User: What surface does this antibody Fv cover on its target, a copper amine oxidase-like protein from Paenibacillus taihuensis?

Target: MRCRFQEVAAAGPNDITYVNKDNRVMVPLTEGLMNKFGIEYVLSDDAVTVKSKGLEYTYRVGFDSVVCDEKLRFMDTVLEQHDGITYIPAQQVAEIIGATVSWDNEIKKLSVRLNG

Starting design: VH: QVQLVQSGAEVKKPGSSVKVSCKASGGTLIKYLVGWVRQAPGQGLEWVGSVLPIYDKINYARKFQGRVTITADKSSNIAYMELTSLRFEDTAVYYCARGFVRLDDVDDDDYEYGMDVWGQGTTVTVSS VL: QSALTQPPSASGSPGQSVTISCTGTYNNIGRYKYVSWYQQHAGKVPKLMIFEVSKRPSGVPDRFSGSKSGNTASLTVSGLQAEDEADYYCSSDQGDLLSTVFGGGTKLTVL

Structure prediction before any mutation:
């Protein structure tokens, strides 16, 4: 099955999508971006809940833990928060929606392709 | 029937360190969450930190960050908690407890959360 | 200044019901199901009485029950007996299954 939203591009020098210290692409948890992926979320201080396709994922800012379906696993980086904006790894978004991500650092473009 | 047996009582001076051990018998600590909880005289329970030995994942309460080190020796089935720069207010009974957490890549049919098995406690007294 | 607020004391007569409250925030009790209750008799180690808000471990009598509404969890002890006199602590996970916070405790006296 294919989604209509196949690519997401990051904006120029005021870029809210970035590569972090662990060399992972980070995207903002914002209504505009998450709506494109069909993702609902709740933020409160360092606590993060993400809902998609009847599943609920819980996270904490600064931690690499993920709880889904009452099972614990770990990401390869942490959630970050900068200037009141919470950032999640693009790879985590891709896993939530069943997609592949790629990042072109020269043009600051994130591409998201739903897996078939 | 898992038992947690902790090391004996300790009397320490301010500024020193203490390391408390917690050995499991009749079961393993490896795939379980091992928590450390303290209780000062006449006071309530206070979480210090936890370790999940199978992944070497450790989390500390913010109050203790920088002064506490929690480790687990998977081969000997022993967890440790070390608290440094001791103060008078660190006088307490220190408990270890084994909890269950469901892990995505570990099959486990026994499901209970919370501190289910507790050690007998280790009294740490900080005194001049 | 516990992260979870409990009344410092509660009391009841034998055979009555007593409810102990535990108030937290949306970020712990409100949004997560990882609420537990512990009983501690004087000089003894704590014992798990309730987990996941309302579940009882094997061997805990059904006169102990738990619930929550909004940001407040409750432990109800019905058919109060003398041996129920103890300190009771609530706890909550922070949604990561690794971090725990405790309430300040409630001393239950059986009159």
């Amino acid at each position: 099955m294919r989604c209509r939203f196949q690519e997401v591009a990051a904006a120029g020098p005021n870029d809210i999508t970035y590569v972090n210290k662990d060399n992972r692409v980070m995207v903002p948890l914002t209504e505009g971006l998450m709506n494109k992926f069909g993702i609902e979320y709740v933020l409160s201080d360092d606590a993060v809940t993400v809902k998609s396709k009847g599943l609920e994922y819980t996270y904490r800012v600064g931690f690499d833990s993920v709880v889904c379906d009452e099972k614990l696993r770990f990401m390869d980086t942490v959630l970050e928060q900068h200037d009141g904006i919470t950032y999640i790894p693009a790879q985590q978004v891709a896993e939530i929606i069943g997609a592949t991500v790629s990042w072109d650092n020269e043009i600051k473009k994130l591409s998201v392709r739903l897996n078939g | 029937q898992v038992q947690l047996v902790q090391s004996g009582a300790e009397v320490k001076k301010p500024g020193s360190s203490v390391k408390v051990s917690c050995k499991a018998s009749g079961g393993t600590l490896i795939k379980y969450l091992v928590g450390w909880v303290r209780q000062a005289p006449g006071q309530g329970l206070e979480w210090v930190g936890s370790v999940l030995p199978i992944y070497d994942k450790i989390n500390y309460a913010r109050k203790f960050q920088g002064r506490v080190t929690i480790t687990a020796d998977k081969s000997s089935n022993i967890a440790y908690m070390e608290l440094t720069s001791l103060r008078f207010e660190d006088t307490a009974v220190y408990y270890c407890a084994r909890g269950f957490v469901r892990l995505d890549d570990v099959d486990d049919d026994d499901y209970e959360y919370g501190m289910d098995v507790w050690g007998q406690g280790t009294t740490v007294t900080v005194s001049s | 200044q516990s992260a979870l607020t409990q009344p410092p004391s509660a009391s009841g007569s034998p055979g009555q019901s007593v409810t102990i409250s535990c108030t937290g925030t949306y970020n712990n009790i409100g949004r997560y199901k990882y609420v537990s209750w512990y009983q501690q008799h004087a000089g003894k180690v704590p014992k798990l009485m309730i987990f996941e808000v309302s579940k009882r471990p094997s061997g805990v009598p059904d006169r102990f029950s738990g619930s929550k509404s909004g940001n407040t969890a409750s432990l109800t002890v019905s058919g109060l007996q003398a041996e129920d006199e103890a300190d009771y602590y609530c706890s909550s996970d922070q949604g990561d299954l690794l971090s725990t916070v405790f309430g300040g405790g409630t001393k239950l006296t059986v009159l």

Model: Mostly strands, where the target's hydrophobic F63, V67, L72 and F74 lie among charged R60, D64, E70, K71 and R73. Numbering runs sequentially along each chain. All structures and binding changes here are computed predictions, not measurements.

User: Do light-chain Y32H and Q94E strengthen binding?

Model: Y32 in CDR-L1 rests against target T58, and Q94 in CDR-L3 against target R60. Predicted binding stays about the same, so the start remains the working design. E94 keeps its contact, while H32 has no steady partner, suggesting that tyrosine contributes little in this pose.

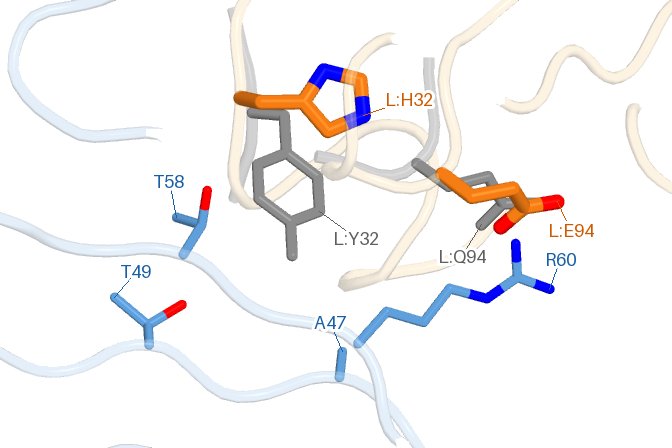
Light-chain Y32H and Q94E, old side chains gray and new orange, with target T58 and R60 in blue. Each close-up shows one of several predicted models, with close polar atoms joined by dashes; the text goes by what most predictions agree on, which may be fewer bonds.

User: Rate heavy-chain L103R with light-chain R31M and G95Q.

Model: L103 in CDR-H3 touches target L72, while R31 and the G95 backbone hydrogen-bond to target T49 and T58, respectively. Very harmful, the prediction says. This candidate has no reliable pose, so contacts cannot identify a cause.

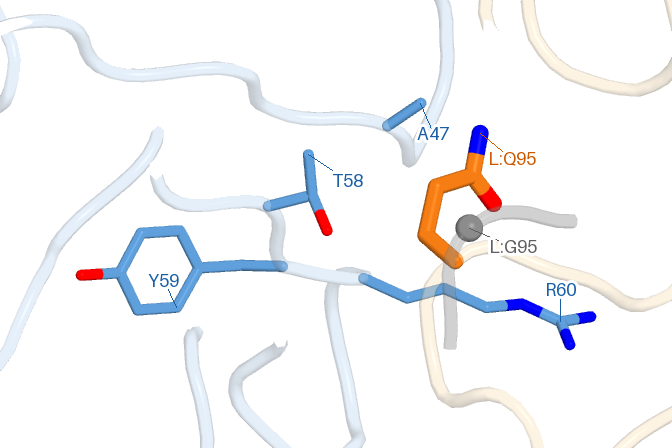
Light-chain G95Q near target A47, T58 and R60.

User: Do light-chain Q94E and G95Y push affinity up or down?

Model: Q94 touches target R60, and G95 bonds to target T58 through its backbone. Predicted affinity goes up, and both swaps enter the working design. Y95 lies against target A47 and R60, while E94 has no steady contact. The ring plausibly adds packing that glycine cannot, though it is not tested alone.

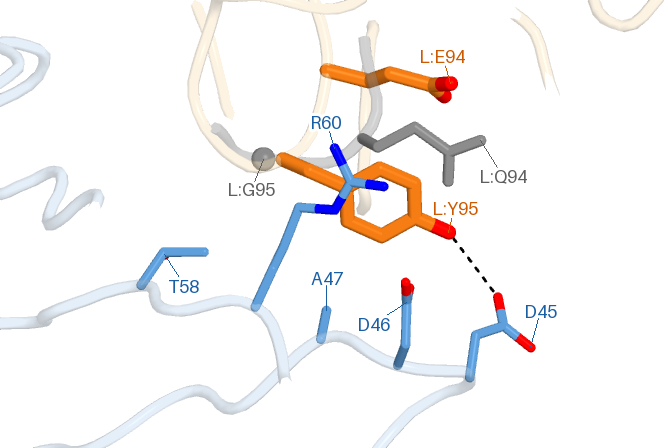
Light-chain G95Y and Q94E near target A47, T58 and R60.

User: Does heavy-chain R102K with light-chain R31G weaken or strengthen association?

Model: R102 touches target K71 and pairs backbones with target L72; R31 now hydrogen-bonds to target T58. The pair greatly weakens modelled association. No dependable pose emerges, and either lost arginine could be responsible.

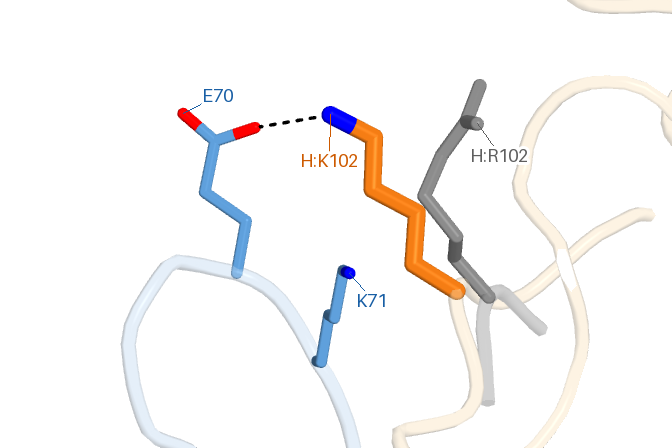
Heavy-chain R102K near target E70 and K71.

User: Explain what heavy-chain N59W and D104E with light-chain S54N do.

Model: N59 in CDR-H2 grazes target R60 and F63, D104 contacts target L72 and R73, and S54 has no steady partner. They enhance predicted binding, and all carry forward. W59 covers target F63 and F74, E104 adds a salt bridge to target R73, and N54 stays unengaged. Aromatic packing and glutamate's longer reach may both help.

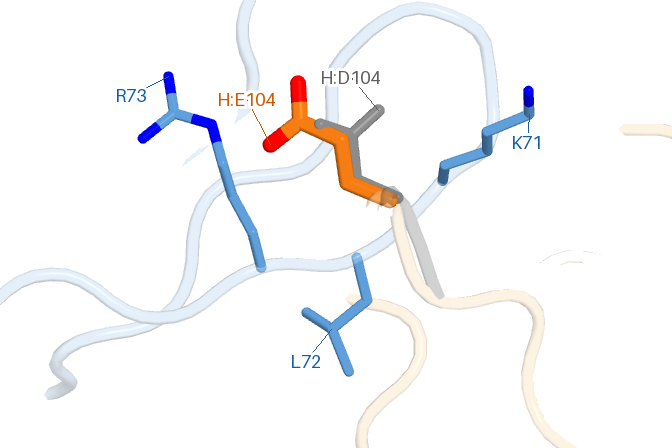
Heavy-chain D104E near target K71, L72 and R73.

User: Do heavy-chain L52N and L103F with light-chain R31D strengthen binding?

Model: The leucines touch target F74 and L72, respectively, and R31 bonds with target E56 and T58. No, predicted binding gets much weaker. The pose is uncertain, but an acid facing target E56 or disrupted hydrophobic packing could contribute.

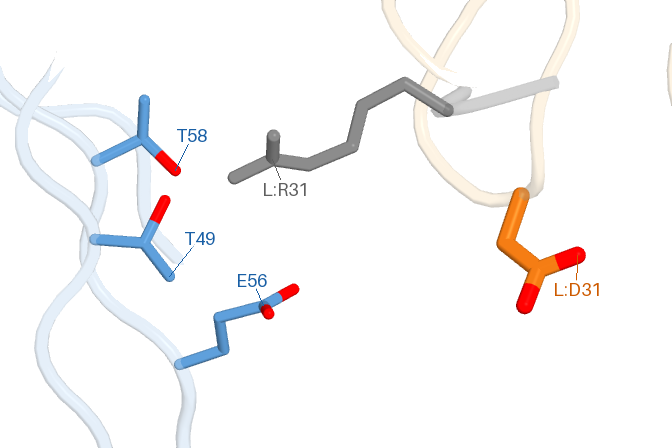
Light-chain R31D laid onto the earlier pose, near target T49, E56 and T58.

User: Rate heavy-chain D107P with light-chain L98I.

Model: D107 forms a salt bridge with target K71, and L98 touches target F63, S65 and L72. Beneficial, by prediction, and both join the working design. P107 has no steady contact, I98 only brushes target S65, and heavy-chain D108 takes over the bridge. Proline may favorably constrain the loop, but the contacts do not explain the gain.

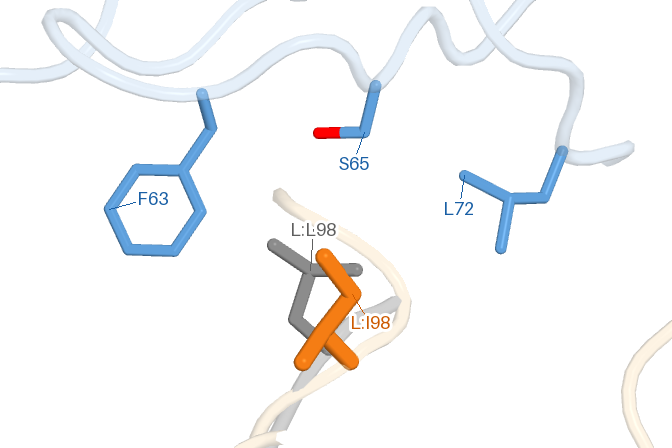
Light-chain L98I near target F63, S65 and L72.

User: Which way do heavy-chain K57E and light-chain S99R push affinity?

Model: K57 pairs with target D64 and leans on target F74; S99 grazes target R60. Down, in the prediction. E57 now faces acidic target D64, and R99 meets basic target R60, so repulsion is plausible at both sites.

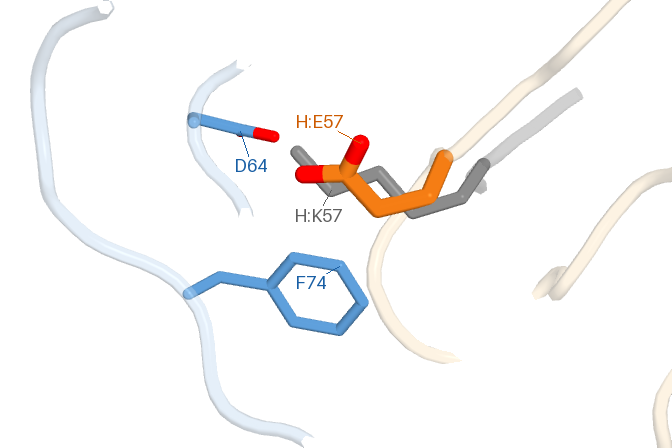
Heavy-chain K57E near target D64 and F74.

User: Do heavy-chain K57Y and R102L weaken or strengthen association?

Model: K57 bridges to target D64, and R102 bonds to the target L72 backbone. They sharply weaken computed association. L102 keeps the backbone bond and Y57 still touches target F74, but the salt bridge disappears, as does some light-chain packing on target E70. Either loss may matter.

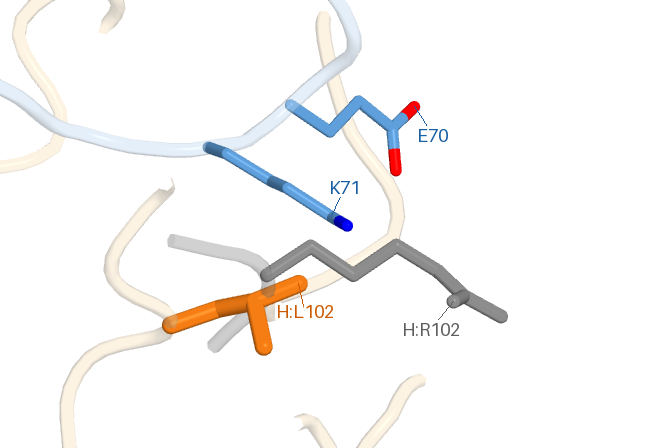
Heavy-chain R102L near target E70 and K71.

User: Explain what heavy-chain R102E and L103I do.

Model: Both original residues hold target L72, by backbone bonding and packing, respectively. The swaps severely impair predicted binding. Neither replacement keeps a steady contact, and heavy-chain D108 loses target K71, suggesting this stretch of CDR-H3 pulls away.

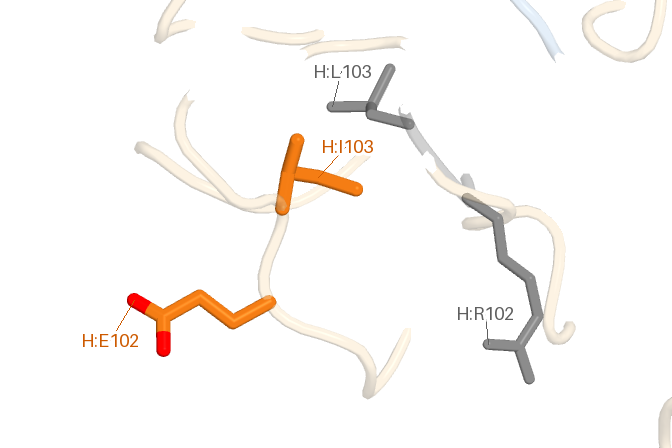
Heavy-chain R102E and L103I, with the old binder laid onto the new pose.

User: Does heavy-chain R102N with light-chain L97F strengthen binding?

Model: R102 pairs with the target L72 backbone, and L97 sits against target V67 and K71. No, modelled binding gets far weaker. N102 retains the backbone bond and F97 touches target V67 and E70, but light-chain Y32 loses both those partners. The larger ring may crowd it, or the missing arginine may matter.

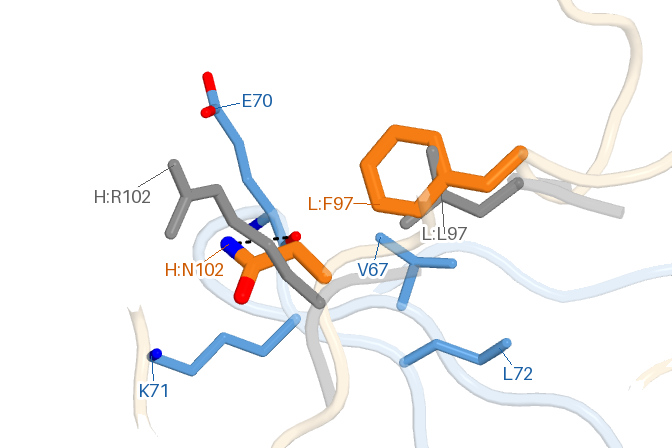
Light-chain L97F and heavy-chain R102N near target V67, E70, K71 and L72.

User: Rate light-chain Y34P and Y95I.

Model: Y34 hydrogen-bonds to the target E70 backbone, and Y95 covers target A47, T58 and R60. Harmful, the prediction suggests. I95 keeps those partners while P34 has none, making the proline the likelier culprit, though it is not isolated.

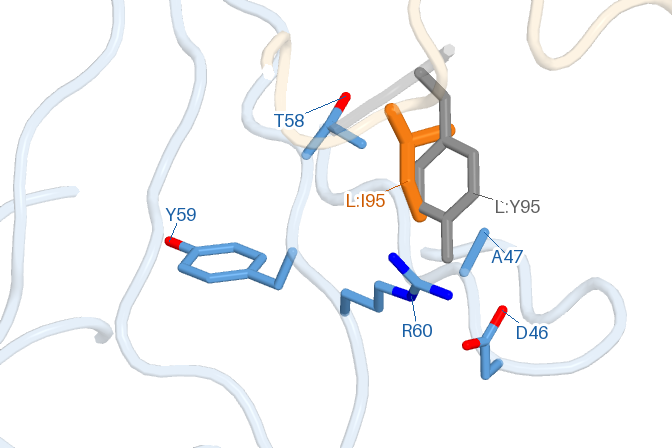
Light-chain Y95I near target A47, T58 and R60.

User: Do heavy-chain W59N and E104D with light-chain R31G move affinity up or down?

Model: W59 covers target F63 and F74, E104 bridges to target R73, and R31 hydrogen-bonds to target T49 and T58. Expected affinity goes far down. N59 only skims target F63, D104 lacks the salt bridge, and G31 loses its bonds. These losses probably add up.

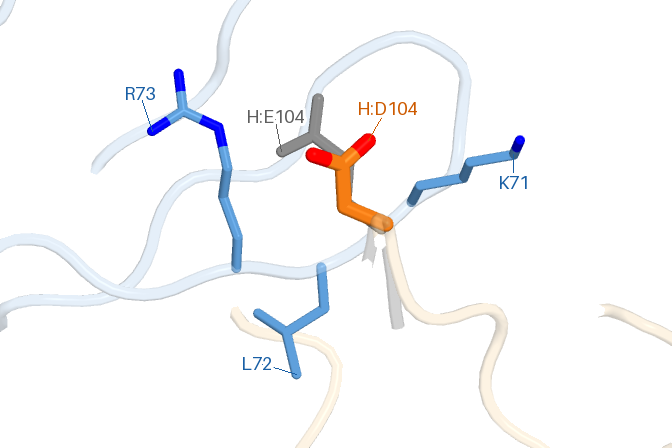
Heavy-chain E104D near target K71, L72 and R73.

User: Does heavy-chain E104Y with light-chain Y32T weaken or strengthen association?

Model: E104 contacts target L72 and R73, while Y32 now reaches target T58, V67 and E70. This candidate greatly weakens predicted association. Y104 keeps the backbone bond without the salt bridge, and T32 merely brushes target E70. Lost charge pairing may hurt, and Y32 has more contacts to lose than when histidine was tolerated there.

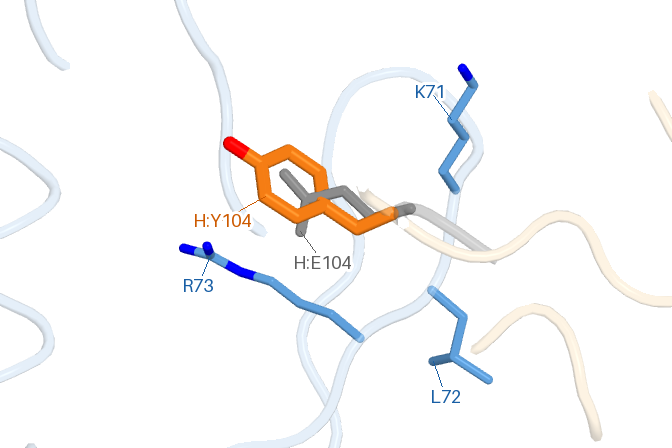
Heavy-chain E104Y near target K71, L72 and R73.

User: Explain what light-chain D96G and L97I do.

Model: D96 forms a salt bridge with target R60, and L97 touches target V67 and K71. They strongly impair computed binding. Both replacements make only glancing contact, and light-chain Y95 loses target R60. CDR-L3 probably depends on that charge, leucine's shape, or both.

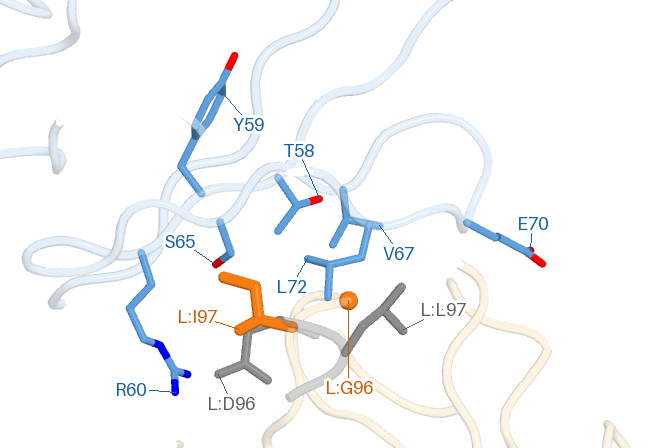
Light-chain L97I and D96G near target T58, R60 and V67.

User: Does heavy-chain R102K with light-chain I98V strengthen binding?

Model: R102 bonds to the target L72 backbone, and I98 skims target S65. No, predicted binding gets weaker. K102 keeps that bond and touches target K71, while V98 grazes target L72. These contacts leave the decline unexplained.

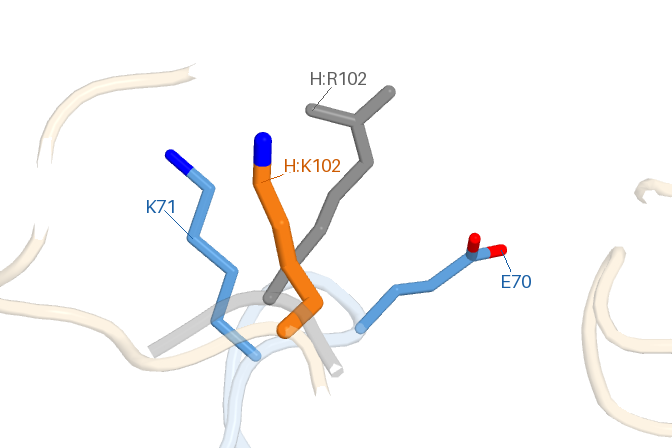
Heavy-chain R102K near target E70 and K71.

User: Rate heavy-chain K57Y with light-chain S99G.

Model: K57 engages target D64 and F74, while S99 lightly touches target R60. Very harmful, by prediction. There is no trustworthy pose, but tyrosine cannot supply lysine's salt bridge, and glycine might loosen CDR-L3.

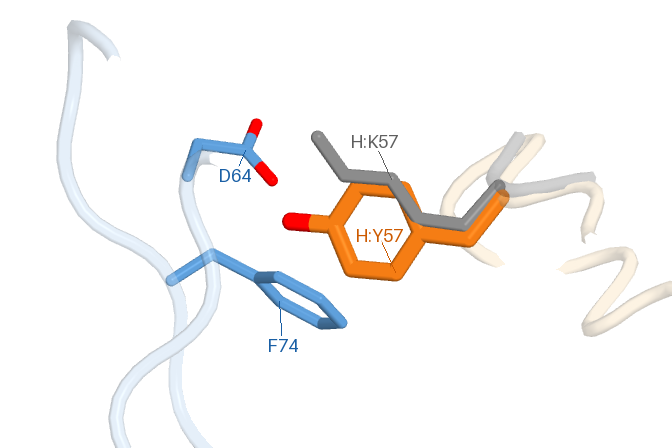
Heavy-chain K57Y laid onto the earlier pose, near target D64 and F74.

User: Which design comes out best, and what does this target want?

Model: The best carries heavy-chain N59W, D104E and D107P with light-chain S54N, Q94E, G95Y and L98I. It is predicted to bind far better than the start, with a confidently modelled interface.

Final design: VH: QVQLVQSGAEVKKPGSSVKVSCKASGGTLIKYLVGWVRQAPGQGLEWVGSVLPIYDKIWYARKFQGRVTITADKSSNIAYMELTSLRFEDTAVYYCARGFVRLEDVPDDDYEYGMDVWGQGTTVTVSS VL: QSALTQPPSASGSPGQSVTISCTGTYNNIGRYKYVSWYQQHAGKVPKLMIFEVNKRPSGVPDRFSGSKSGNTASLTVSGLQAEDEADYYCSSDEYDLISTVFGGGTKLTVL

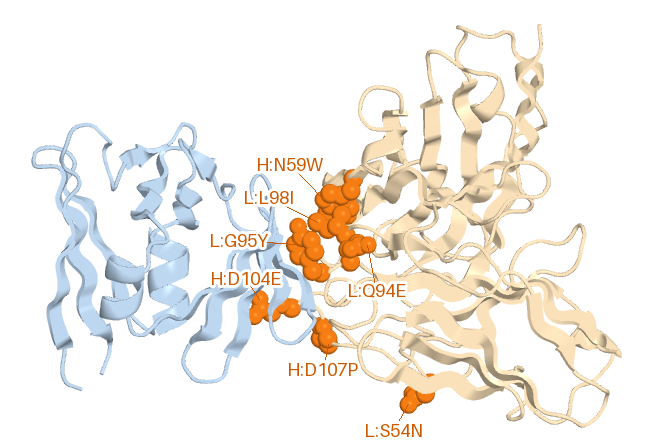
The final complex, target pale blue and binder pale orange, with changed side chains as orange spheres.

The predictions favor hydrophobic packing bordered by matched charges. Heavy-chain L52, Y55 and W59 cover target F74, with the tryptophan also reaching target F63. Heavy-chain V101 and L103 rest on target L72, whose backbone pairs with heavy-chain positions 102 and 104. Light-chain L97 covers target V67, and a bulky side chain such as light-chain Y95 spans target A47, T58 and R60.

Around these, the favored pairs are heavy-chain K57 with target D64, heavy-chain E104 with target R73, heavy-chain D108 with target K71, and light-chain D96 with target R60. Light-chain R31, Y32 and Y34 supply hydrogen bonds.

The predictions disfavor removing those charge pairs, adding like charges opposite target D64 and R60, or reshaping heavy-chain L103 and light-chain L97. Every candidate replacing heavy-chain R102 or light-chain R31 also fares worse, so both arginines look worth keeping, although each of those swaps comes with others.